# Fitting a nanobody to a DUF4440 domain-containing protein

How does a binder cover greasy side chains without stranding the charges beside them? This site on a DUF4440 domain-containing protein mixes aliphatic and aromatic residues with aspartates, an arginine and a lysine, and any polar group that gives up water needs a new partner.

Target sequence: MFGLGEGPFMNSERDRDAENEILEVERKFGEAMIRNDADAIGRFLSDDWIIIDPDGSVIDRSRFLAVIKSGALKHEEMDSEDIRVRTYANTATVTAVTHSRTQYLGKEFTTHERATDVFAKQYGQWQCVLTHLTTLMKTT

Starting nanobody: QLQLVESGGGLVQAGGSMRLSCAASGSPIFMIDGWHRQAPGKQRELVAAIDALEIYYDDSVKGRFTISRDNTKNTVYLQMNSLKVEDTAVYYCARKRYGFDSFDYWGQGTQVTVSS

Predicted starting complex, target first:
Amino acid sequence: MFGLGEGPFMNSERDRDAENEILEVERKFGEAMIRNDADAIGRFLSDDWIIIDPDGSVIDRSRFLAVIKSGALKHEEMDSEDIRVRTYANTATVTAVTHSRTQYLGKEFTTHERATDVFAKQYGQWQCVLTHLTTLMKTT
Amino acid sequence: QLQLVESGGGLVQAGGSMRLSCAASGSPIFMIDGWHRQAPGKQRELVAAIDALEIYYDDSVKGRFTISRDNTKNTVYLQMNSLKVEDTAVYYCARKRYGFDSFDYWGQGTQVTVSS
């Protein structure tokens, strides 16, 4: 009998542990977003993080956090479903379908998007290095 | 699609005032709004710009022009005071996505004529 039954089973256990860790980080990251706590949000972001909006705008870390800190952007509601995690050693991706209610410059907007967060583990900490948003069209 | 529509232009005497309006469709999130002008025989120039955090004015209009937003109407204004004949131009509302080098959404323009 070639191959002991331990190898794939042990790798599967380690993969589930990393997946659970990333899901917890993503949950806490989302909580900080809903609180509009720029300092807390920033602790989840690498120094070179960017977010790409559905229209193609590229917003860097300092601008994004400044807009939240000023109160110009406020998340009021953020719900996620269809959450998918993939892990690759020190890298992970999380995708989800999000429904959000936000205010920008005092005006309310609702969005329906597929969001992607890319994480890298550095010095024992998972940091988001990229967020990318794609608008989803309604279906009947 | 994003549409920008200017209004408020016309004829005014030197020393007078005028307010231009730019009604925008579409989301203003992480956009920079600006007013440009083009005088006869000259290149288009940025006059003023505004985003969530900052305001810019060209030196030629500082202290005379004020850019502002009405957030509930998704509308950008240019208040022009102490108008000079040299301010005569077609004024264009424009919008730029943050992280891009140039404005890429433009209105059709509104004529401002300042008579002596």

All structures and binding changes here are computed, not measured. Numbering runs sequentially along each chain, not by an antibody scheme. Each design makes substitutions in the reference, the best nanobody so far. Residues are the binder's unless marked as the target's.

## CDR1 and the neighbouring loops

Problem: I29 in CDR1 lies against target Y104 and F109. Y98 in CDR3 contacts target I59 and hydrogen-bonds to target R63 and, backbone to backbone, V58. Is predicted binding preserved, improved or reduced following I29->Y/Y98->W?

Solution: Improved, and this becomes the reference. Y29 meets target D53, L73 and Y104, while W98 keeps the old contacts except the R63 hydrogen bond. Larger rings may bury more surface, but we cannot yet divide the credit.

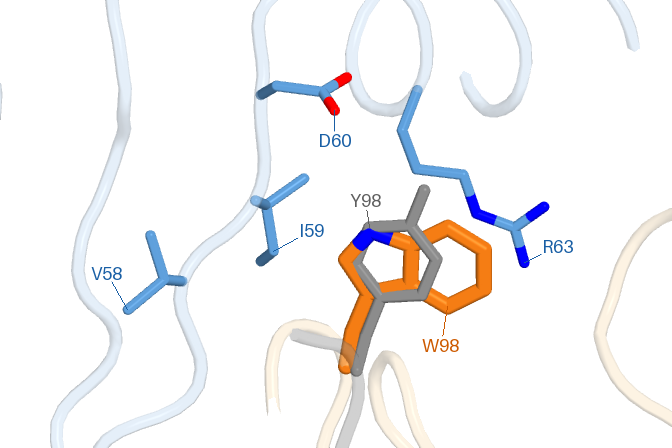
Y98->W beside target V58, I59 and R63, with the old side chain gray, the new one orange and target residues blue. Dashes in these pictures mark polar contacts in a single prediction; the description keeps to bonds found in a majority of the models.

Problem: P28 only grazes target Y104. In modelled binding, is P28->F an improvement or a regression?

Solution: An improvement, and we carry it forward. F28 rests against target Y104, L105 and K107, probably covering surface that proline cannot reach.

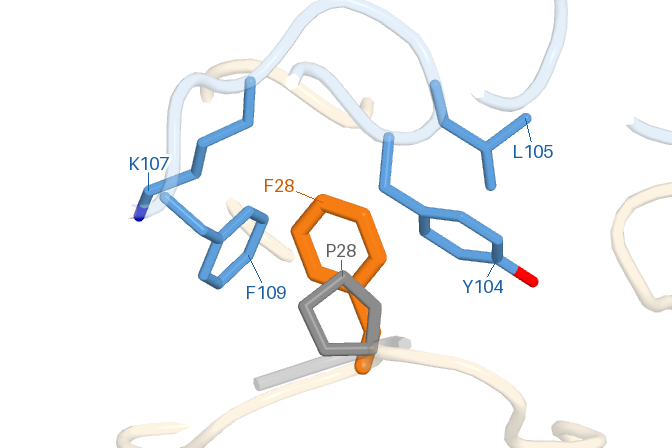
P28->F with target Y104, L105, K107 and F109.

Problem: S27 brushes target F109, M31 brushes target D55 and Y104, and A52 in CDR2 sits against target Y104 and L105. Can you tell me whether S27->I/M31->W/A52->W loses or gains predicted affinity?

Solution: It loses heavily, and no reliable complex emerges. Crowding by the tryptophans is plausible, though unproven.

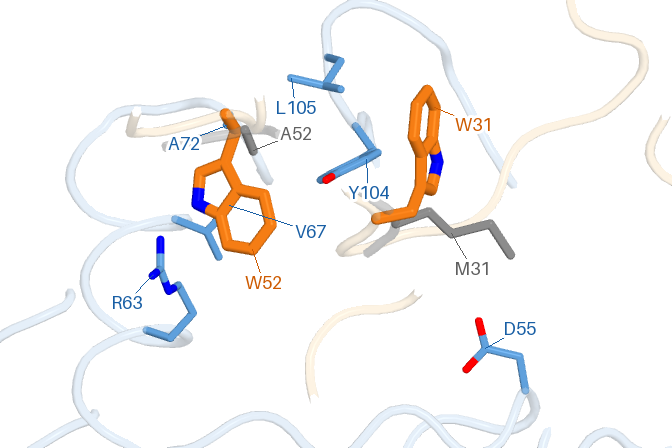
A52->W and M31->W with target D55, V67, Y104 and L105.

Problem: Y29 touches target D53, L73, Y104 and F109, while F100 skims target G56 and S57. Does Y29->I/F100->S preserve, improve or reduce computed binding?

Solution: It reduces it, so the reference stands. I29 retains only target Y104 and F109, S100 makes no lasting contact, and F30 loses its backbone hydrogen bond to target S57. Either substitution could be responsible.

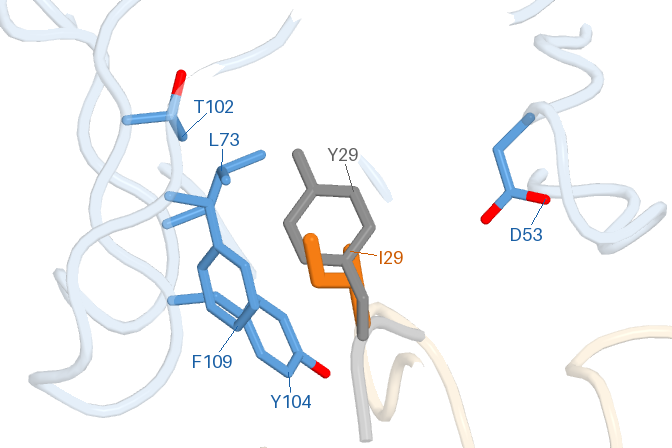
Y29->I with target D53, L73, Y104 and F109.

Problem: Beside Y29, F30 contacts target I59, V67 and Y104, and its backbone bonds to target S57 and Y104. R97 bonds to the backbone of target D55. Is Y29->D/F30->Y/R97->Y a predicted improvement or regression?

Solution: A large regression, with no trustworthy placement. Adding an acid and removing a base near target aspartates may be unfavorable.

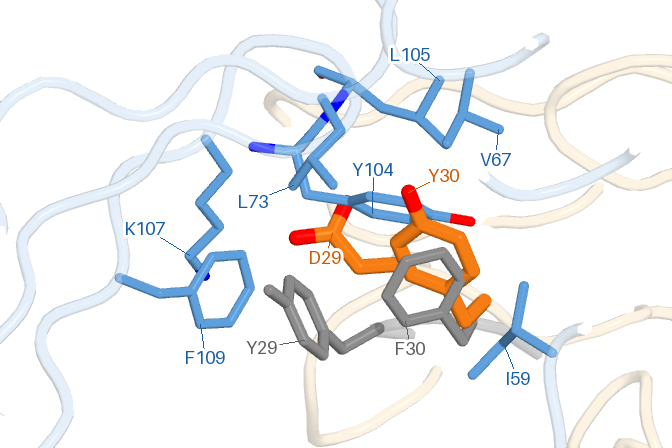
F30->Y and Y29->D laid onto the earlier design's pose, with target I59, V67, L73 and Y104.

## CDR3 and the hydrophobic centre

Problem: F100 lightly touches target G56 and S57, and S102 has no regular partner. Would you expect F100->S/S102->G to lose or gain affinity?

Solution: Predicted affinity falls sharply. Neither new residue engages the target, yet F30 loses its bond to target S57 and W98 leaves target V67, suggesting an indirect effect through loop shape.

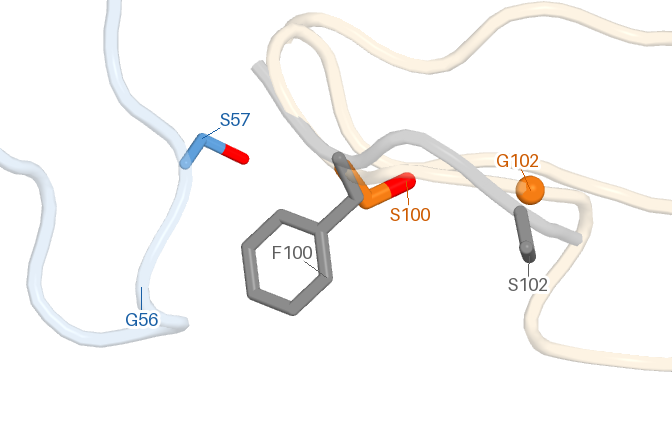
F100->S and S102->G with target G56 and S57.

Problem: F28 covers target Y104, L105 and K107, F30 lies among target I59, V67 and Y104, and M31 makes glancing contacts. Is modelled binding preserved, improved or reduced following F28->I/F30->N/M31->G?

Solution: Greatly reduced. I28 and G31 hold no persistent contact, and N30 only skims the site. Losing two aromatic rings probably removes much of the hydrophobic burial.

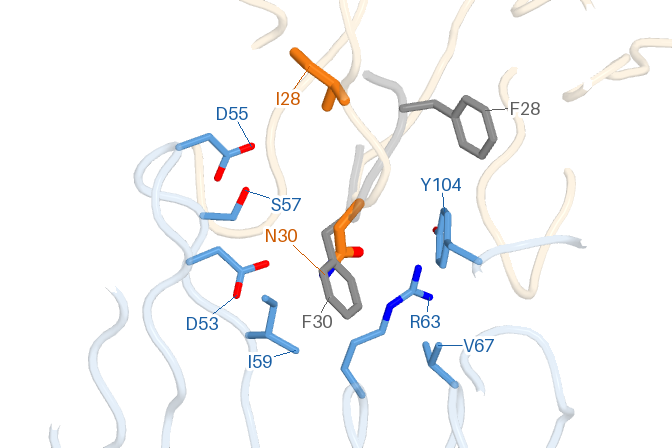
F30->N and F28->I with target I59, V67 and Y104.

Problem: S102, as we saw, stays clear of the target. Is S102->G alone a computed improvement or regression?

Solution: A large regression. F28 slips from target L105, and F30 loses its packing with target Y104 and its bond to target S57. Direct contacts at 102 explain nothing here; glycine may make CDR3 too flexible.

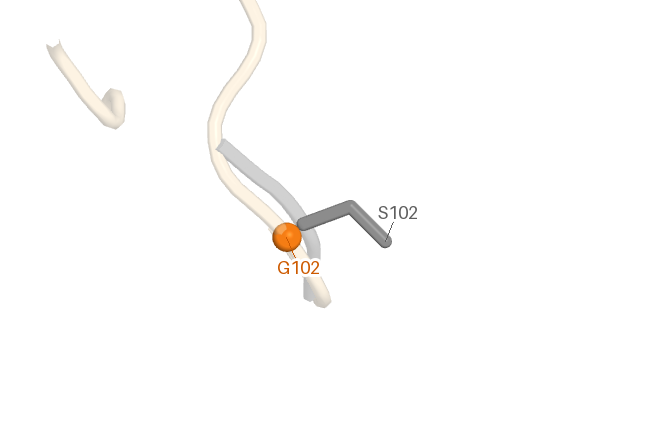
S102->G, with no target residue near enough to draw.

Problem: Y29 spans target D53, L73, Y104 and F109, and R97 holds target D55 and S57. Tell me, does Y29->F/R97->S lose or gain predicted affinity?

Solution: It loses a great deal, and its position becomes uncertain. Serine probably cannot reach the target backbone as arginine does, but the missing tyrosine hydroxyl may also matter.

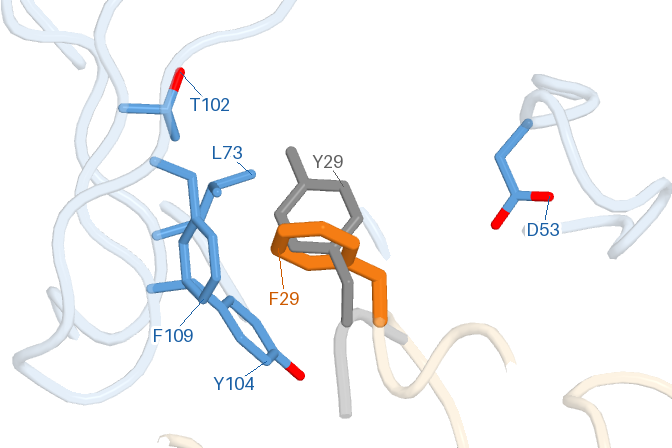
Y29->F with target D53, L73, Y104 and F109.

Problem: W98 pairs with the backbone of target V58 and leans on target I59, R63 and V67. With Y29 and F100 placed as before, does Y29->I/W98->Y/F100->S preserve, improve or reduce modelled binding?

Solution: It reduces it severely. Y98 keeps target I59 and R63 but loses the other partners. Since Y29->I/F100->S costs less, the smaller ring at 98 likely adds to the damage.

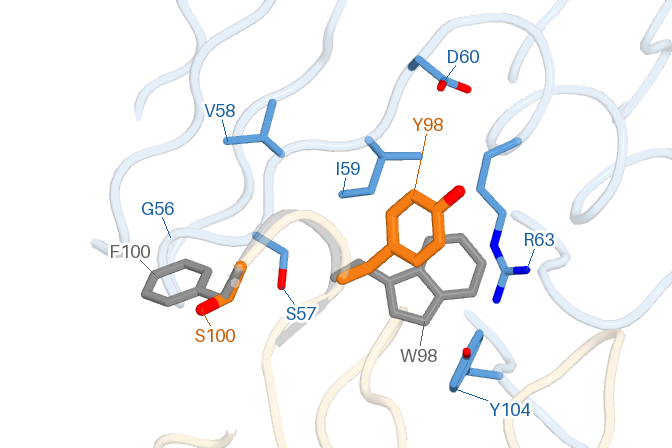
W98->Y and F100->S with target S57, V58, I59 and R63.

## CDR2 and the target helix

Problem: L53 rests on target R63, A66 and V67 in a helix, and F28 on target Y104, L105 and K107. Is F28->W/L53->Q a predicted improvement or regression?

Solution: A large regression. W28 keeps the same partners, while Q53 retains target V67 and hydrogen-bonds to target S70. That bond may not repay the lost nonpolar contact, although W28 could share the blame.

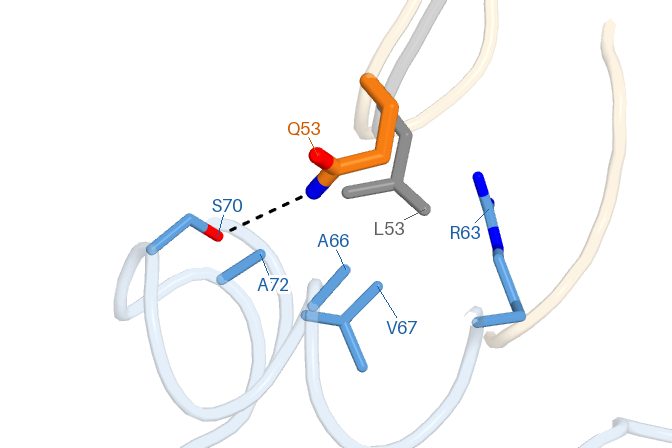
L53->Q with target R63, A66, V67 and S70.

Problem: E54 forms a salt bridge with target R63, and Y29 and F30 both meet target Y104 and nearby hydrophobic residues. Does Y29->W/F30->K/E54->F lose or gain computed affinity?

Solution: It loses heavily, with no dependable arrangement. Burying a lysine and removing a salt bridge are both plausible costs.

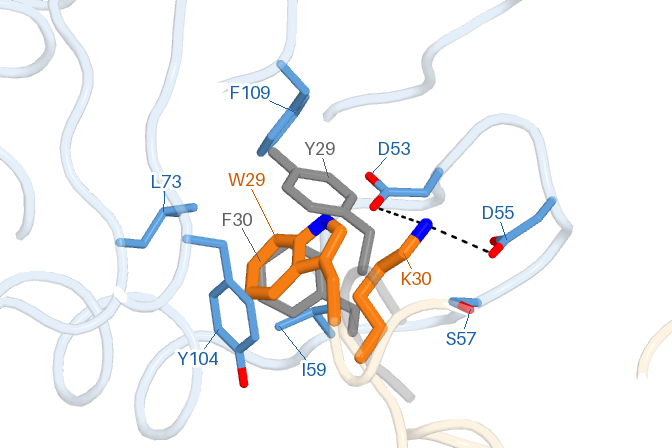
F30->K and Y29->W with target D53, I59, L73 and Y104.

## The flanks of CDR1 and the target strands

Problem: I32 has no settled target contact, Y29 reaches target D53, L73, Y104 and F109, and F100 grazes target G56 and S57. Is predicted binding preserved, improved or reduced following Y29->I/I32->T/F100->S?

Solution: Improved, and all three substitutions enter the reference. I29 contacts target Y104 and F109, S27 bonds to target D55, and F30 adds target F64 and L73 while keeping its bond to target S57. Because Y29->I/F100->S alone is a setback, T32 makes the difference. It has no steady partner, so it presumably acts through loop conformation.

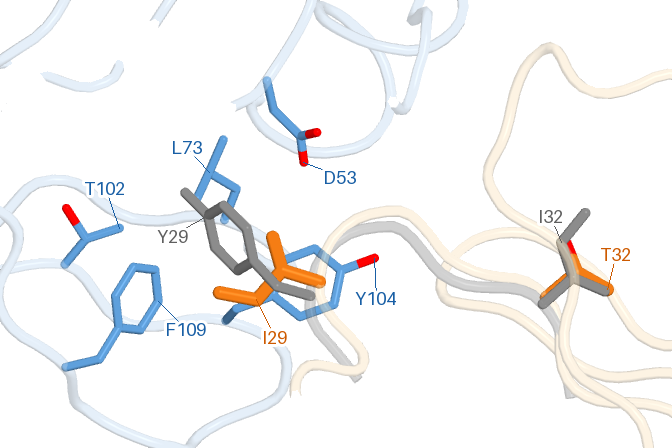
Y29->I and I32->T with target D53, L73, Y104 and F109.

Problem: Neither T32 nor S100 consistently touches the target. In modelled binding, is T32->I/S100->L an improvement or a regression?

Solution: A large regression. Neither replacement engages the target, but the bonds from S27 to target D55 and from F30 to target S57 disappear. This fits a shaping role for T32, though L100 may contribute.

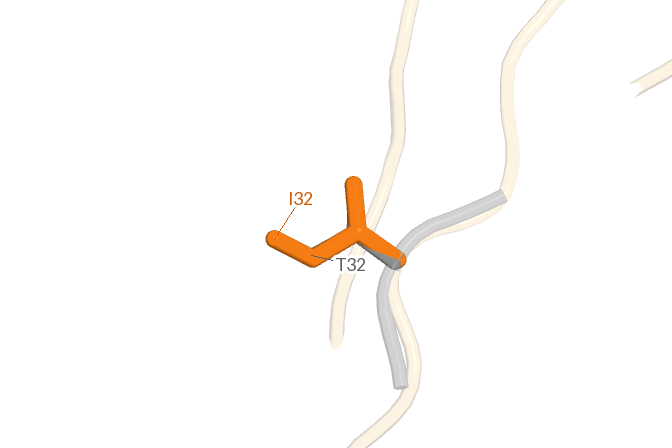
T32->I, with no target residue within drawing range.

Problem: W98 still bonds to target V58 and lies against target I59, R63 and V67. Can you say whether W98->Y alone loses or gains predicted affinity?

Solution: It loses greatly. Y98 gives up target V58 and V67, and CDR1 loses hydrogen bonds too. Tyrosine makes the backbone pairing in the starting design, so tryptophan's advantage probably lies in broader packing that steadies this arrangement.

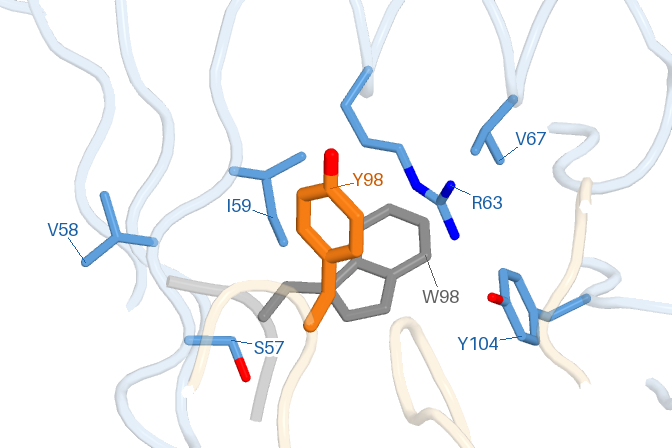
W98->Y with target V58, I59, R63 and V67.

Problem: S27 bonds to target D55, I29 touches target Y104 and F109, and A52 abuts target L105. Does S27->Y/I29->V/A52->W preserve, improve or reduce computed binding?

Solution: It reduces it drastically, leaving no credible complex. Both designs containing W52 behave this way, which suggests limited room, but neither isolates it.

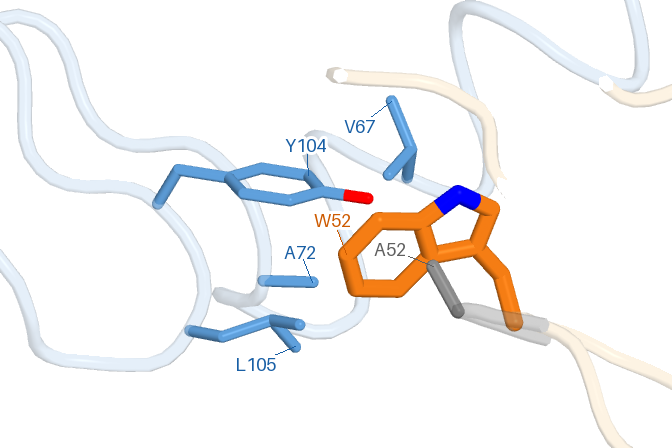
A52->W with target V67, A72, Y104 and L105.

Problem: F30 nestles among target D53, I59, F64, L73 and Y104, and W98 spans target V58, I59, R63 and V67. Is F30->N/W98->Y a predicted improvement or regression?

Solution: A large regression. N30 hydrogen-bonds to target D53, but its packing shrinks to target I59. W98->Y is already costly alone, so asparagine's share is uncertain.

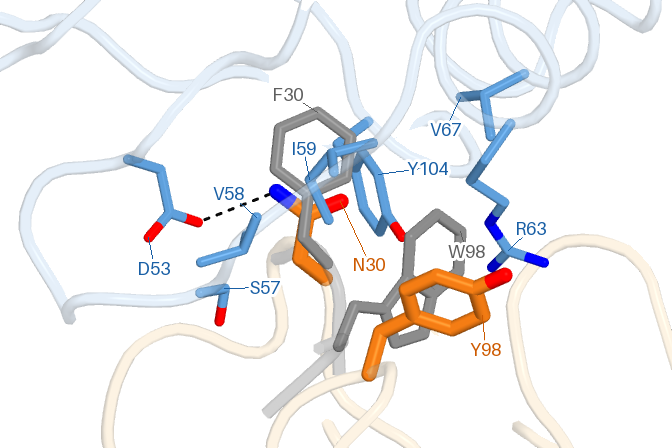
F30->N and W98->Y with target D53, V58, I59 and Y104.

Problem: S27 hydrogen-bonds to target D55. Would you expect S27->Y alone to lose or gain affinity?

Solution: It loses predicted affinity. Y27 trades that bond for contact with target K107 and F109, while F28 leaves target Y104, L105 and K107. The neighbouring rings seem to compete for one surface.

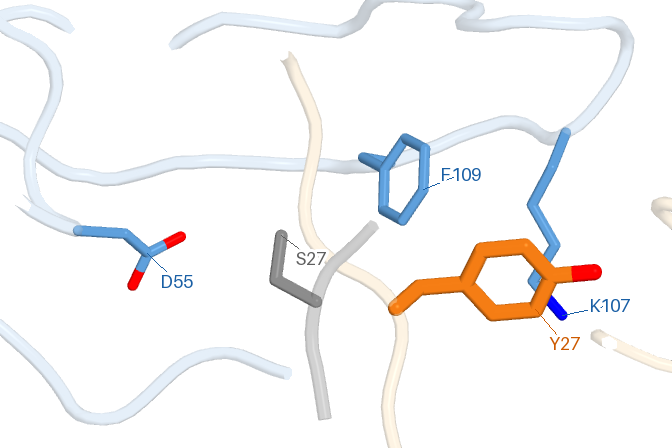
S27->Y with target D55, K107 and F109.

## The whole interface

The best design carries P28->F/I32->T/Y98->W/F100->S. It is predicted to bind far better than the start, with a confidently modelled interface.

Final nanobody: QLQLVESGGGLVQAGGSMRLSCAASGSFIFMTDGWHRQAPGKQRELVAAIDALEIYYDDSVKGRFTISRDNTKNTVYLQMNSLKVEDTAVYYCARKRWGSDSFDYWGQGTQVTVSS

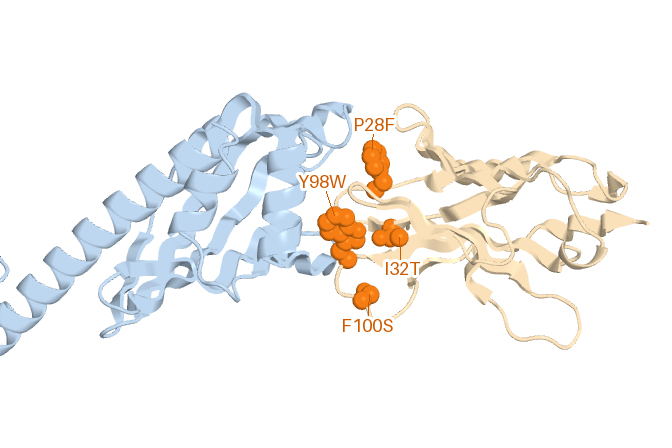
The final complex, with the target pale blue, the binder pale orange and side chains that differ from the start as orange spheres.

What does this target want? The predictions favor aromatic anchors: F28 against target Y104, L105 and K107, F30 among target I59, F64 and L73, and W98 over target I59, R63 and V67, its backbone paired with target V58. Single substitutions support F28 and W98, whereas F30 is tested only in combinations. Aliphatic I29, A52 and L53 complete the packing.

Around these, the favored design supplies polar partners: S27 and R97 for target D55, D51 for target R63, and framework N71 for the backbone of target L105. Away from direct contact, the predictions prefer threonine to isoleucine at 32 and serine to glycine at 102.

They disfavor tyrosine at 27 or 98 and, less certainly, bulk at 52, polar side chains at 30 or 53, and the loss of arginine at 97.